Nanobody variants against a Bacillales adhesin

The target is an adhesin from Bacillales, possibly a single domain of the full protein.

Target sequence: MTITDEAREFIEKMMKEAGVSTLRIGYAGAGCCGPSYQLSLEKPQENDAVSLVNEVEVAVDPQVADQVSGLTLGYIQDEQGAGLTMSGGSSCC

Starting nanobody (VHH) sequence: QLQLVESGGGLVQAGGSMRLSCAASRNIPFYEMGWHRQAPGKQRELVAKIWDTLIYHADSVKGRFTISRDNTKNTVYLQMNSLKVEDTAVYYCAASRYEYPEVYWGQGTQVTVSS

This is the structural model for those sequences.
Amino acid sequence: MTITDEAREFIEKMMKEAGVSTLRIGYAGAGCCGPSYQLSLEKPQENDAVSLVNEVEVAVDPQVADQVSGLTLGYIQDEQGAGLTMSGGSSCC
Amino acid sequence: QLQLVESGGGLVQAGGSMRLSCAASRNIPFYEMGWHRQAPGKQRELVAKIWDTLIYHADSVKGRFTISRDNTKNTVYLQMNSLKVEDTAVYYCAASRYEYPEVYWGQGTQVTVSS
């Protein structure tokens, strides 16, 4: 998994607001290409795979580890909106 | 200006469920949305927040409350399950944008949990 510098800066600001220092990627149900995931600011759960990605502590639920391993977490801001984006990874459908 | 209107509050028994809604007067994909609450005699506290695809829930409500958004209706929801008397408060919807200091607040909706 990759995190851009822009995404890191945004996430770090949100972590300061929330008082949490971990980005968790959790299981959110079954999807077309395997499990779906959800990004949240919360402490790691006991079975999570925890690592540093571009200076961000990331905890990944083992159920979604394969799904998110090739993804890039970016940040976009334009006149239409602002927020985190997910791109890359394998096409499976 | 962005206007926020909360609804869905009221009286509920402990262990019950309730869903709050926050309708926005403009498109919310440009806004970071959140729910705060203020119990009598206490400071207002952040309960949950949603930044596009990233979410946060306070430890006191984790596993019980879920924030979500429906951009087609410009509405943010707070699903509250397993309610406790300690959850009794006025719940406020808030909206902001990353680069701007302004925070827009709704007028609040009362949630009362009885035992």

The site on the target combines helical residues (including F10, K13, M14 and E17), strand residues (including Q38 to E42 and A82 to M86) and a loop carrying D78, Q80 and G81. Numbering is sequential along each chain and follows no antibody scheme. All structures and outcomes here are computed rather than measured, and real binding may differ.

1. W51V ranks far worse than the starting design. In CDR2, W51 rests against target F10, M14 and L41, whereas the valine variant cannot be placed reliably on the target. Valine is probably too small to cover this hydrophobic patch. The start remains the current lead.

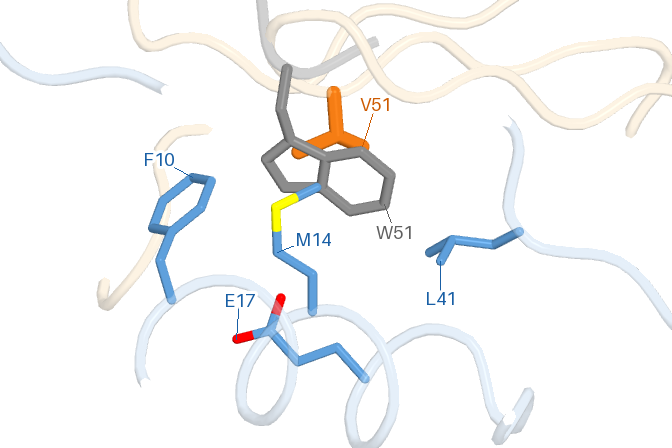
W51V near target F10, M14, E17 and L41, with the old side chain gray, the new one orange and target residues blue. Throughout, dashed lines are the polar contacts of just the one model drawn; only those that persist from model to model count as bonds in the text.

2. F30R is predicted to strengthen binding and is carried forward. In CDR1, F30 lies against target Q80 and G81. Arginine keeps both contacts, reaches target A82 and forms a salt bridge with target D78, a charge pairing that plausibly explains the gain in this background. Binder T53 and Y98 also pick up target M86 and A82, respectively.

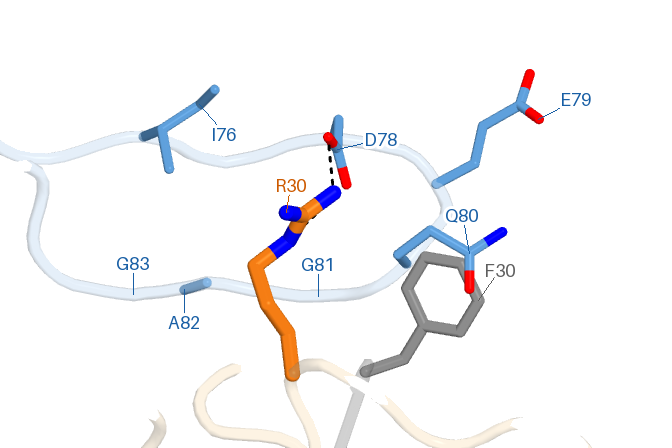
F30R beside target D78, Q80, G81 and A82.

3. E99K ranks about level with the current lead and is not kept. In CDR3, E99 only grazes target Q77, and lysine just brushes target Y75 and Q77. Neither side chain is closely engaged here.

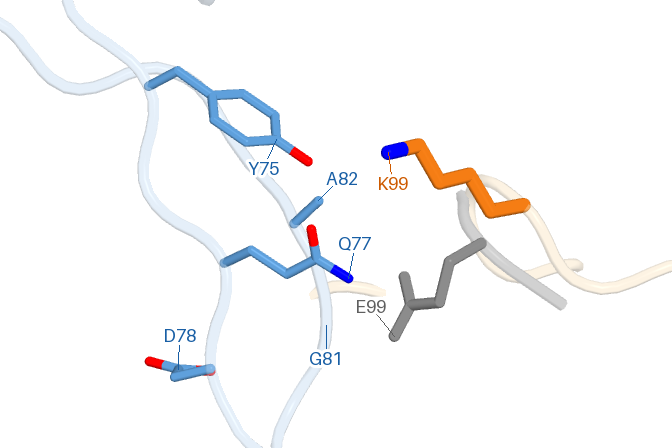
E99K near target Y75 and Q77.

4. I55E brings a predicted loss and is dropped. The backbone of this CDR2 residue hydrogen-bonds to that of target L39 and L41 in both versions, but glutamate contacts only target Q38, where isoleucine also covers S40. Binder I54's predecessor L54 gains target L84, while binder T53 and Y56 lose target M86 and L41, respectively. A nonpolar, strand-favoring side chain may support the backbone pairing better.

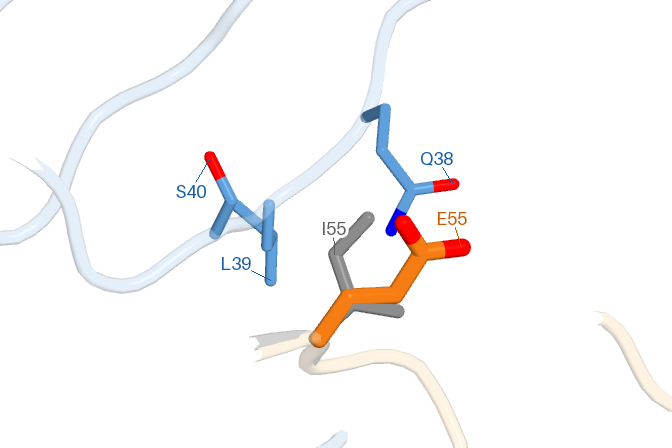
I55E alongside target Q38, L39 and S40.

5. L54I ranks better and becomes the current lead. Leucine in CDR2 touches target M14, L39, S40 and L41. Isoleucine gives up S40 but adds target L23 and L84, suggesting that its branching fits this hydrophobic pocket better at the same size. Among other adjustments, binder K49 settles against target E17, and binder E99 hydrogen-bonds to target Q77.

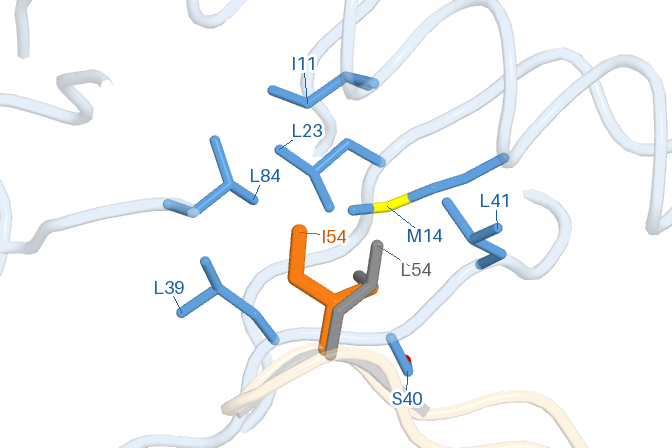
L54I among target M14, L23, L39, L41 and L84.

6. R30F/I55T is predicted to weaken binding greatly, and neither change is kept. F30 lacks the salt bridge to target D78. T55 preserves the backbone pairing but loses isoleucine's packing against target Q38 and S40, and binder T53 loses its backbone hydrogen bond to target Q38. This trial cannot apportion the loss between the two changes.

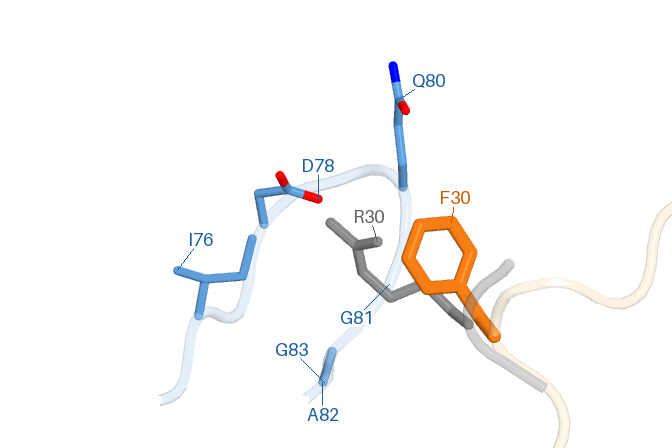
R30F near target D78, Q80 and G81.

7. E99K, now on the lead containing I54, gives a predicted gain and is adopted. Glutamate's hydrogen bond to target Q77 and contact with target A82 give way to glancing contacts with target E9 and Y75, while binder R30 regains target A82. A positive charge may suit the acidic surroundings, but the contacts do not clearly explain the difference from trial 3.

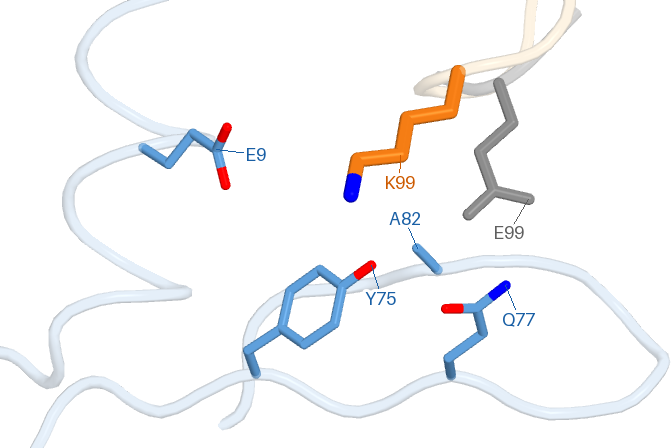
E99K with target E9, Y75, Q77 and A82.

8. R30F alone ranks far worse, so arginine stays. Phenylalanine still meets target Q80 and G81 but loses A82 and the D78 salt bridge. The binder also shifts, with its P29 and K49 losing their packing against target Q80 and E17. In this lead, arginine appears to help hold the orientation.

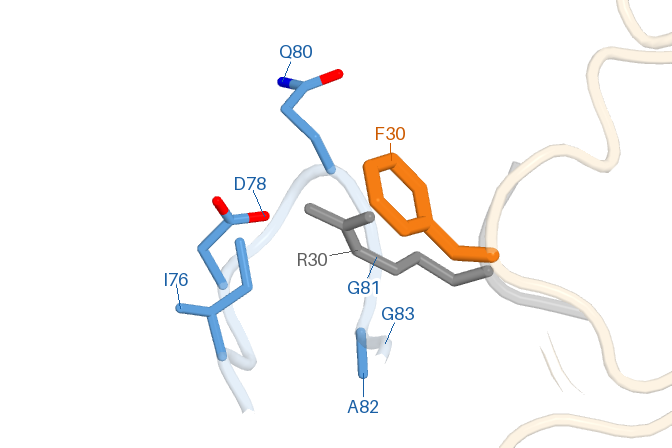
R30F beside target D78, Q80, G81 and A82.

9. K49S produces a large predicted loss and is set aside. K49 in CDR2 forms a salt bridge with target E17, while the short, neutral serine makes no lasting contact. Binder W51 and I54 also lose target L41 and S40, respectively, so the charge pair may steady the neighboring packing.

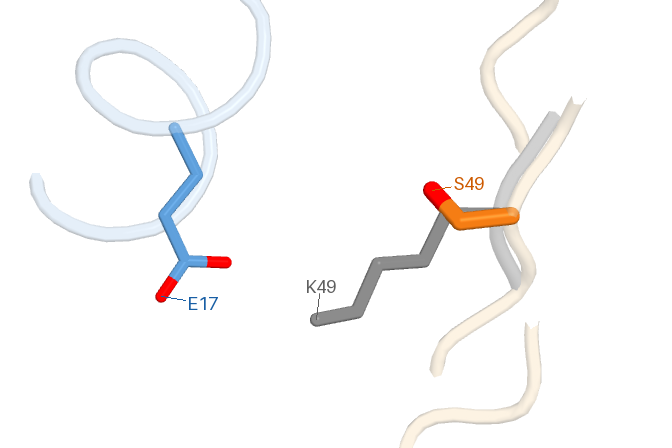
K49S opposite target E17.

10. W51I is predicted to weaken binding sharply, and tryptophan is retained. In the current lead, W51 contacts target M14 and L41; isoleucine contacts target F10 and M14 but misses L41. Binder P29 and K49 lose packing too. Together with valine's result, this suggests that the patch needs a broad side chain as well as a hydrophobic one.

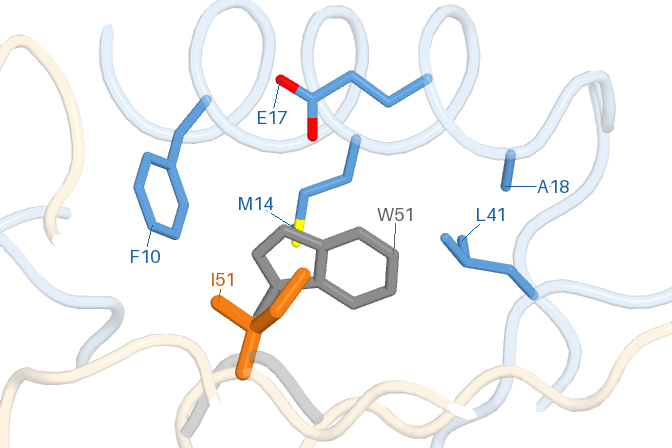
W51I near target F10, M14 and L41.

11. Y98F ranks worse and is not kept. Either ring at this CDR3 position lies against target F10 and K13, but removing the hydroxyl exchanges a contact with target Y75 for one with A82. The hydroxyl may help position the ring, although no hydrogen bond to the target is evident.

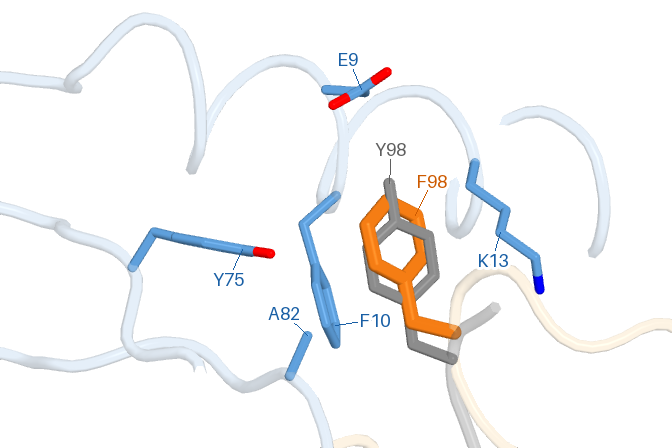
Y98F among target F10, K13, Y75 and A82.

12. E32D leaves predicted binding essentially unchanged, and the current lead stands. E32 in CDR1 sits near the like charge of target E17. The shorter aspartate, still acidic, only skims target F10, and binder P29 loses target Q80. Any relief of repulsion seems small or offset.

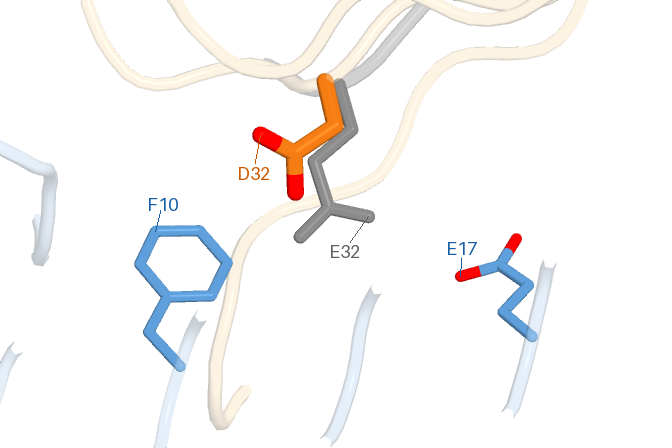
E32D near target F10 and E17.

13. M33I/T53Y is predicted to strengthen binding, and both changes enter the current lead. Position 33 in CDR1 has no persistent target contact with either residue. In CDR2, Y53 keeps the backbone hydrogen bond to target Q38 and spreads across target L84, T85 and M86, where threonine reaches only M86. The wider coverage is a plausible cause, but an indirect effect of I33 cannot be excluded.

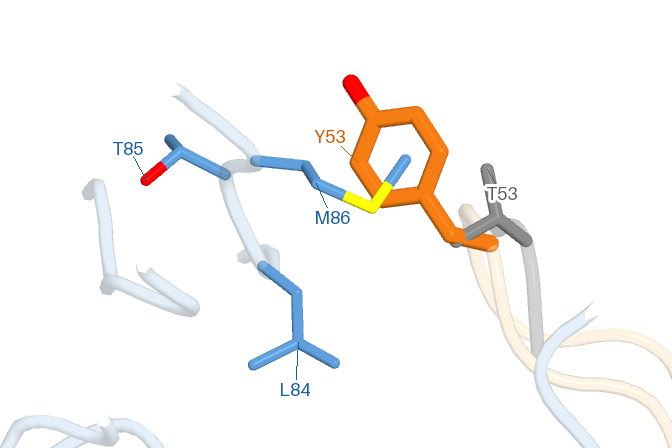
T53Y against target L84, T85 and M86.

14. I54L causes a large predicted loss, so isoleucine stays. Leucine holds target L39, S40 and L41 but lets go of M14, L23 and L84. Binder D52 also loses its hydrogen bond to the target L84 backbone, and binder K49 its packing against target E17. As in trial 5, side-chain shape seems decisive.

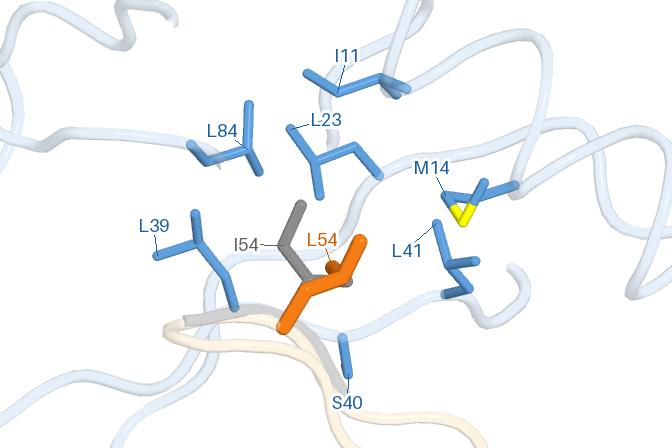
I54L among target M14, L23, L39, L41 and L84.

15. D52N/I54L ranks far worse and is discarded. N52 in CDR2 keeps the hydrogen bond to the target L84 backbone but lacks aspartate's packing there, and L54 again loses target M14, L23 and L84. Preserving that bond does not rescue the leucine variant, and the effect of D52N alone is unknown.

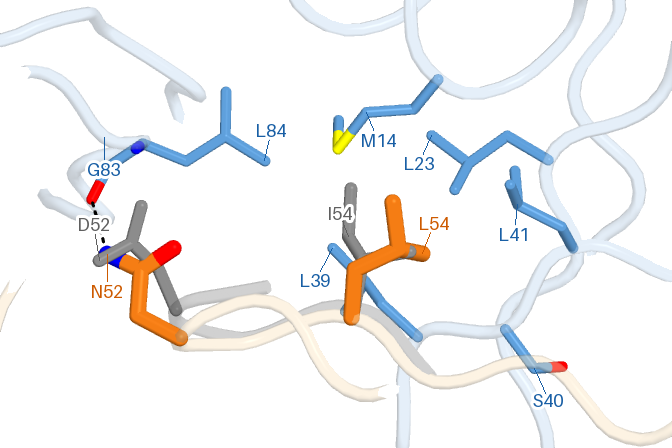
D52N/I54L with target M14, L23, L39 and L84.

16. R30F, on the lead containing I33 and Y53, ranks about the same and is not adopted. The salt bridge disappears, but the ring now lies against target I76, D78 and Q80 through G83. This broader packing, absent in trials 6 and 8, may compensate for the missing charge pair.

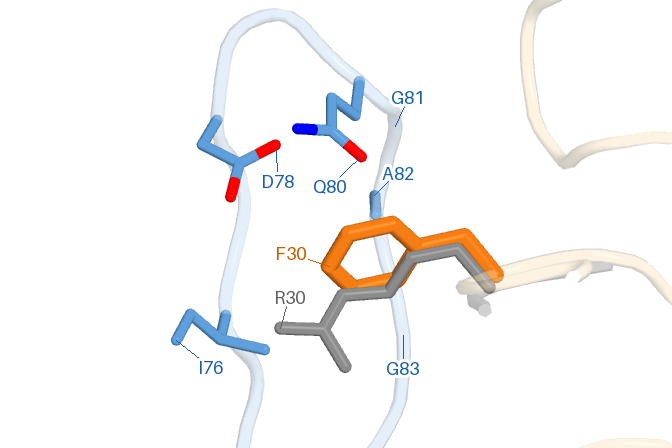
R30F among target I76, D78, Q80, G81, A82 and G83.

17. K99F is predicted to weaken binding, and lysine remains. K99 scarcely reaches target Y75, whereas phenylalanine settles against target Q77 and A82. However, binder Y98 trades target Y75 for A82, and binder W51 loses target F10. The added ring may disturb more useful contacts than it makes.

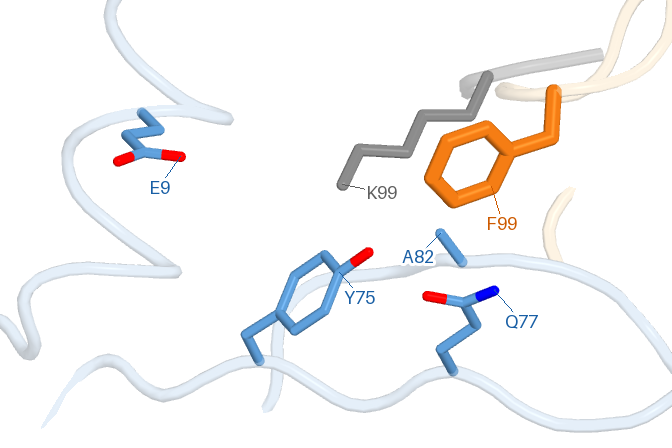
K99F near target Y75, Q77 and A82.

The best design overall is the lead from trial 13, carrying F30R/M33I/T53Y/L54I/E99K. It ranks far better than the start, and its interface is predicted with confidence.

Final sequence: QLQLVESGGGLVQAGGSMRLSCAASRNIPRYEIGWHRQAPGKQRELVAKIWDYIIYHADSVKGRFTISRDNTKNTVYLQMNSLKVEDTAVYYCAASRYKYPEVYWGQGTQVTVSS

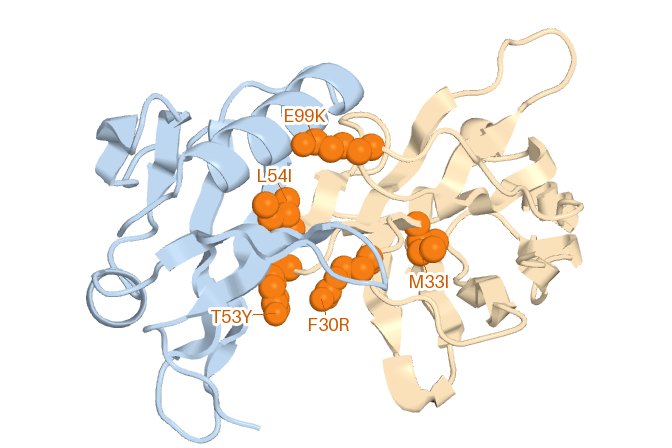
The final complex, with the target pale blue, the binder pale orange and side chains that differ from the start as orange spheres.

The predictions favor an interface built around the binder's CDR2. They call for a large aromatic, W51, over target F10, M14 and L41, and for beta-branched I54 in the pocket lined by target M14, L23, L39, L41 and L84. Binder I55 supplies a nonpolar side chain along the paired strand, and binder K49 a long positive one for target E17. Binder Y53 over target L84 to M86 is also favored, though tested only with I33.

Outside CDR2, the predictions favor binder R30 opposite target D78, with phenylalanine matching it only in the final background, and binder Y98 against target F10, K13 and Y75. Lysine at binder position 99 helps in one of the two settings tried. The changes to avoid are smaller aliphatic residues at 51, leucine at 54, glutamate at 55, serine at 49, and phenylalanine at 98 or 99.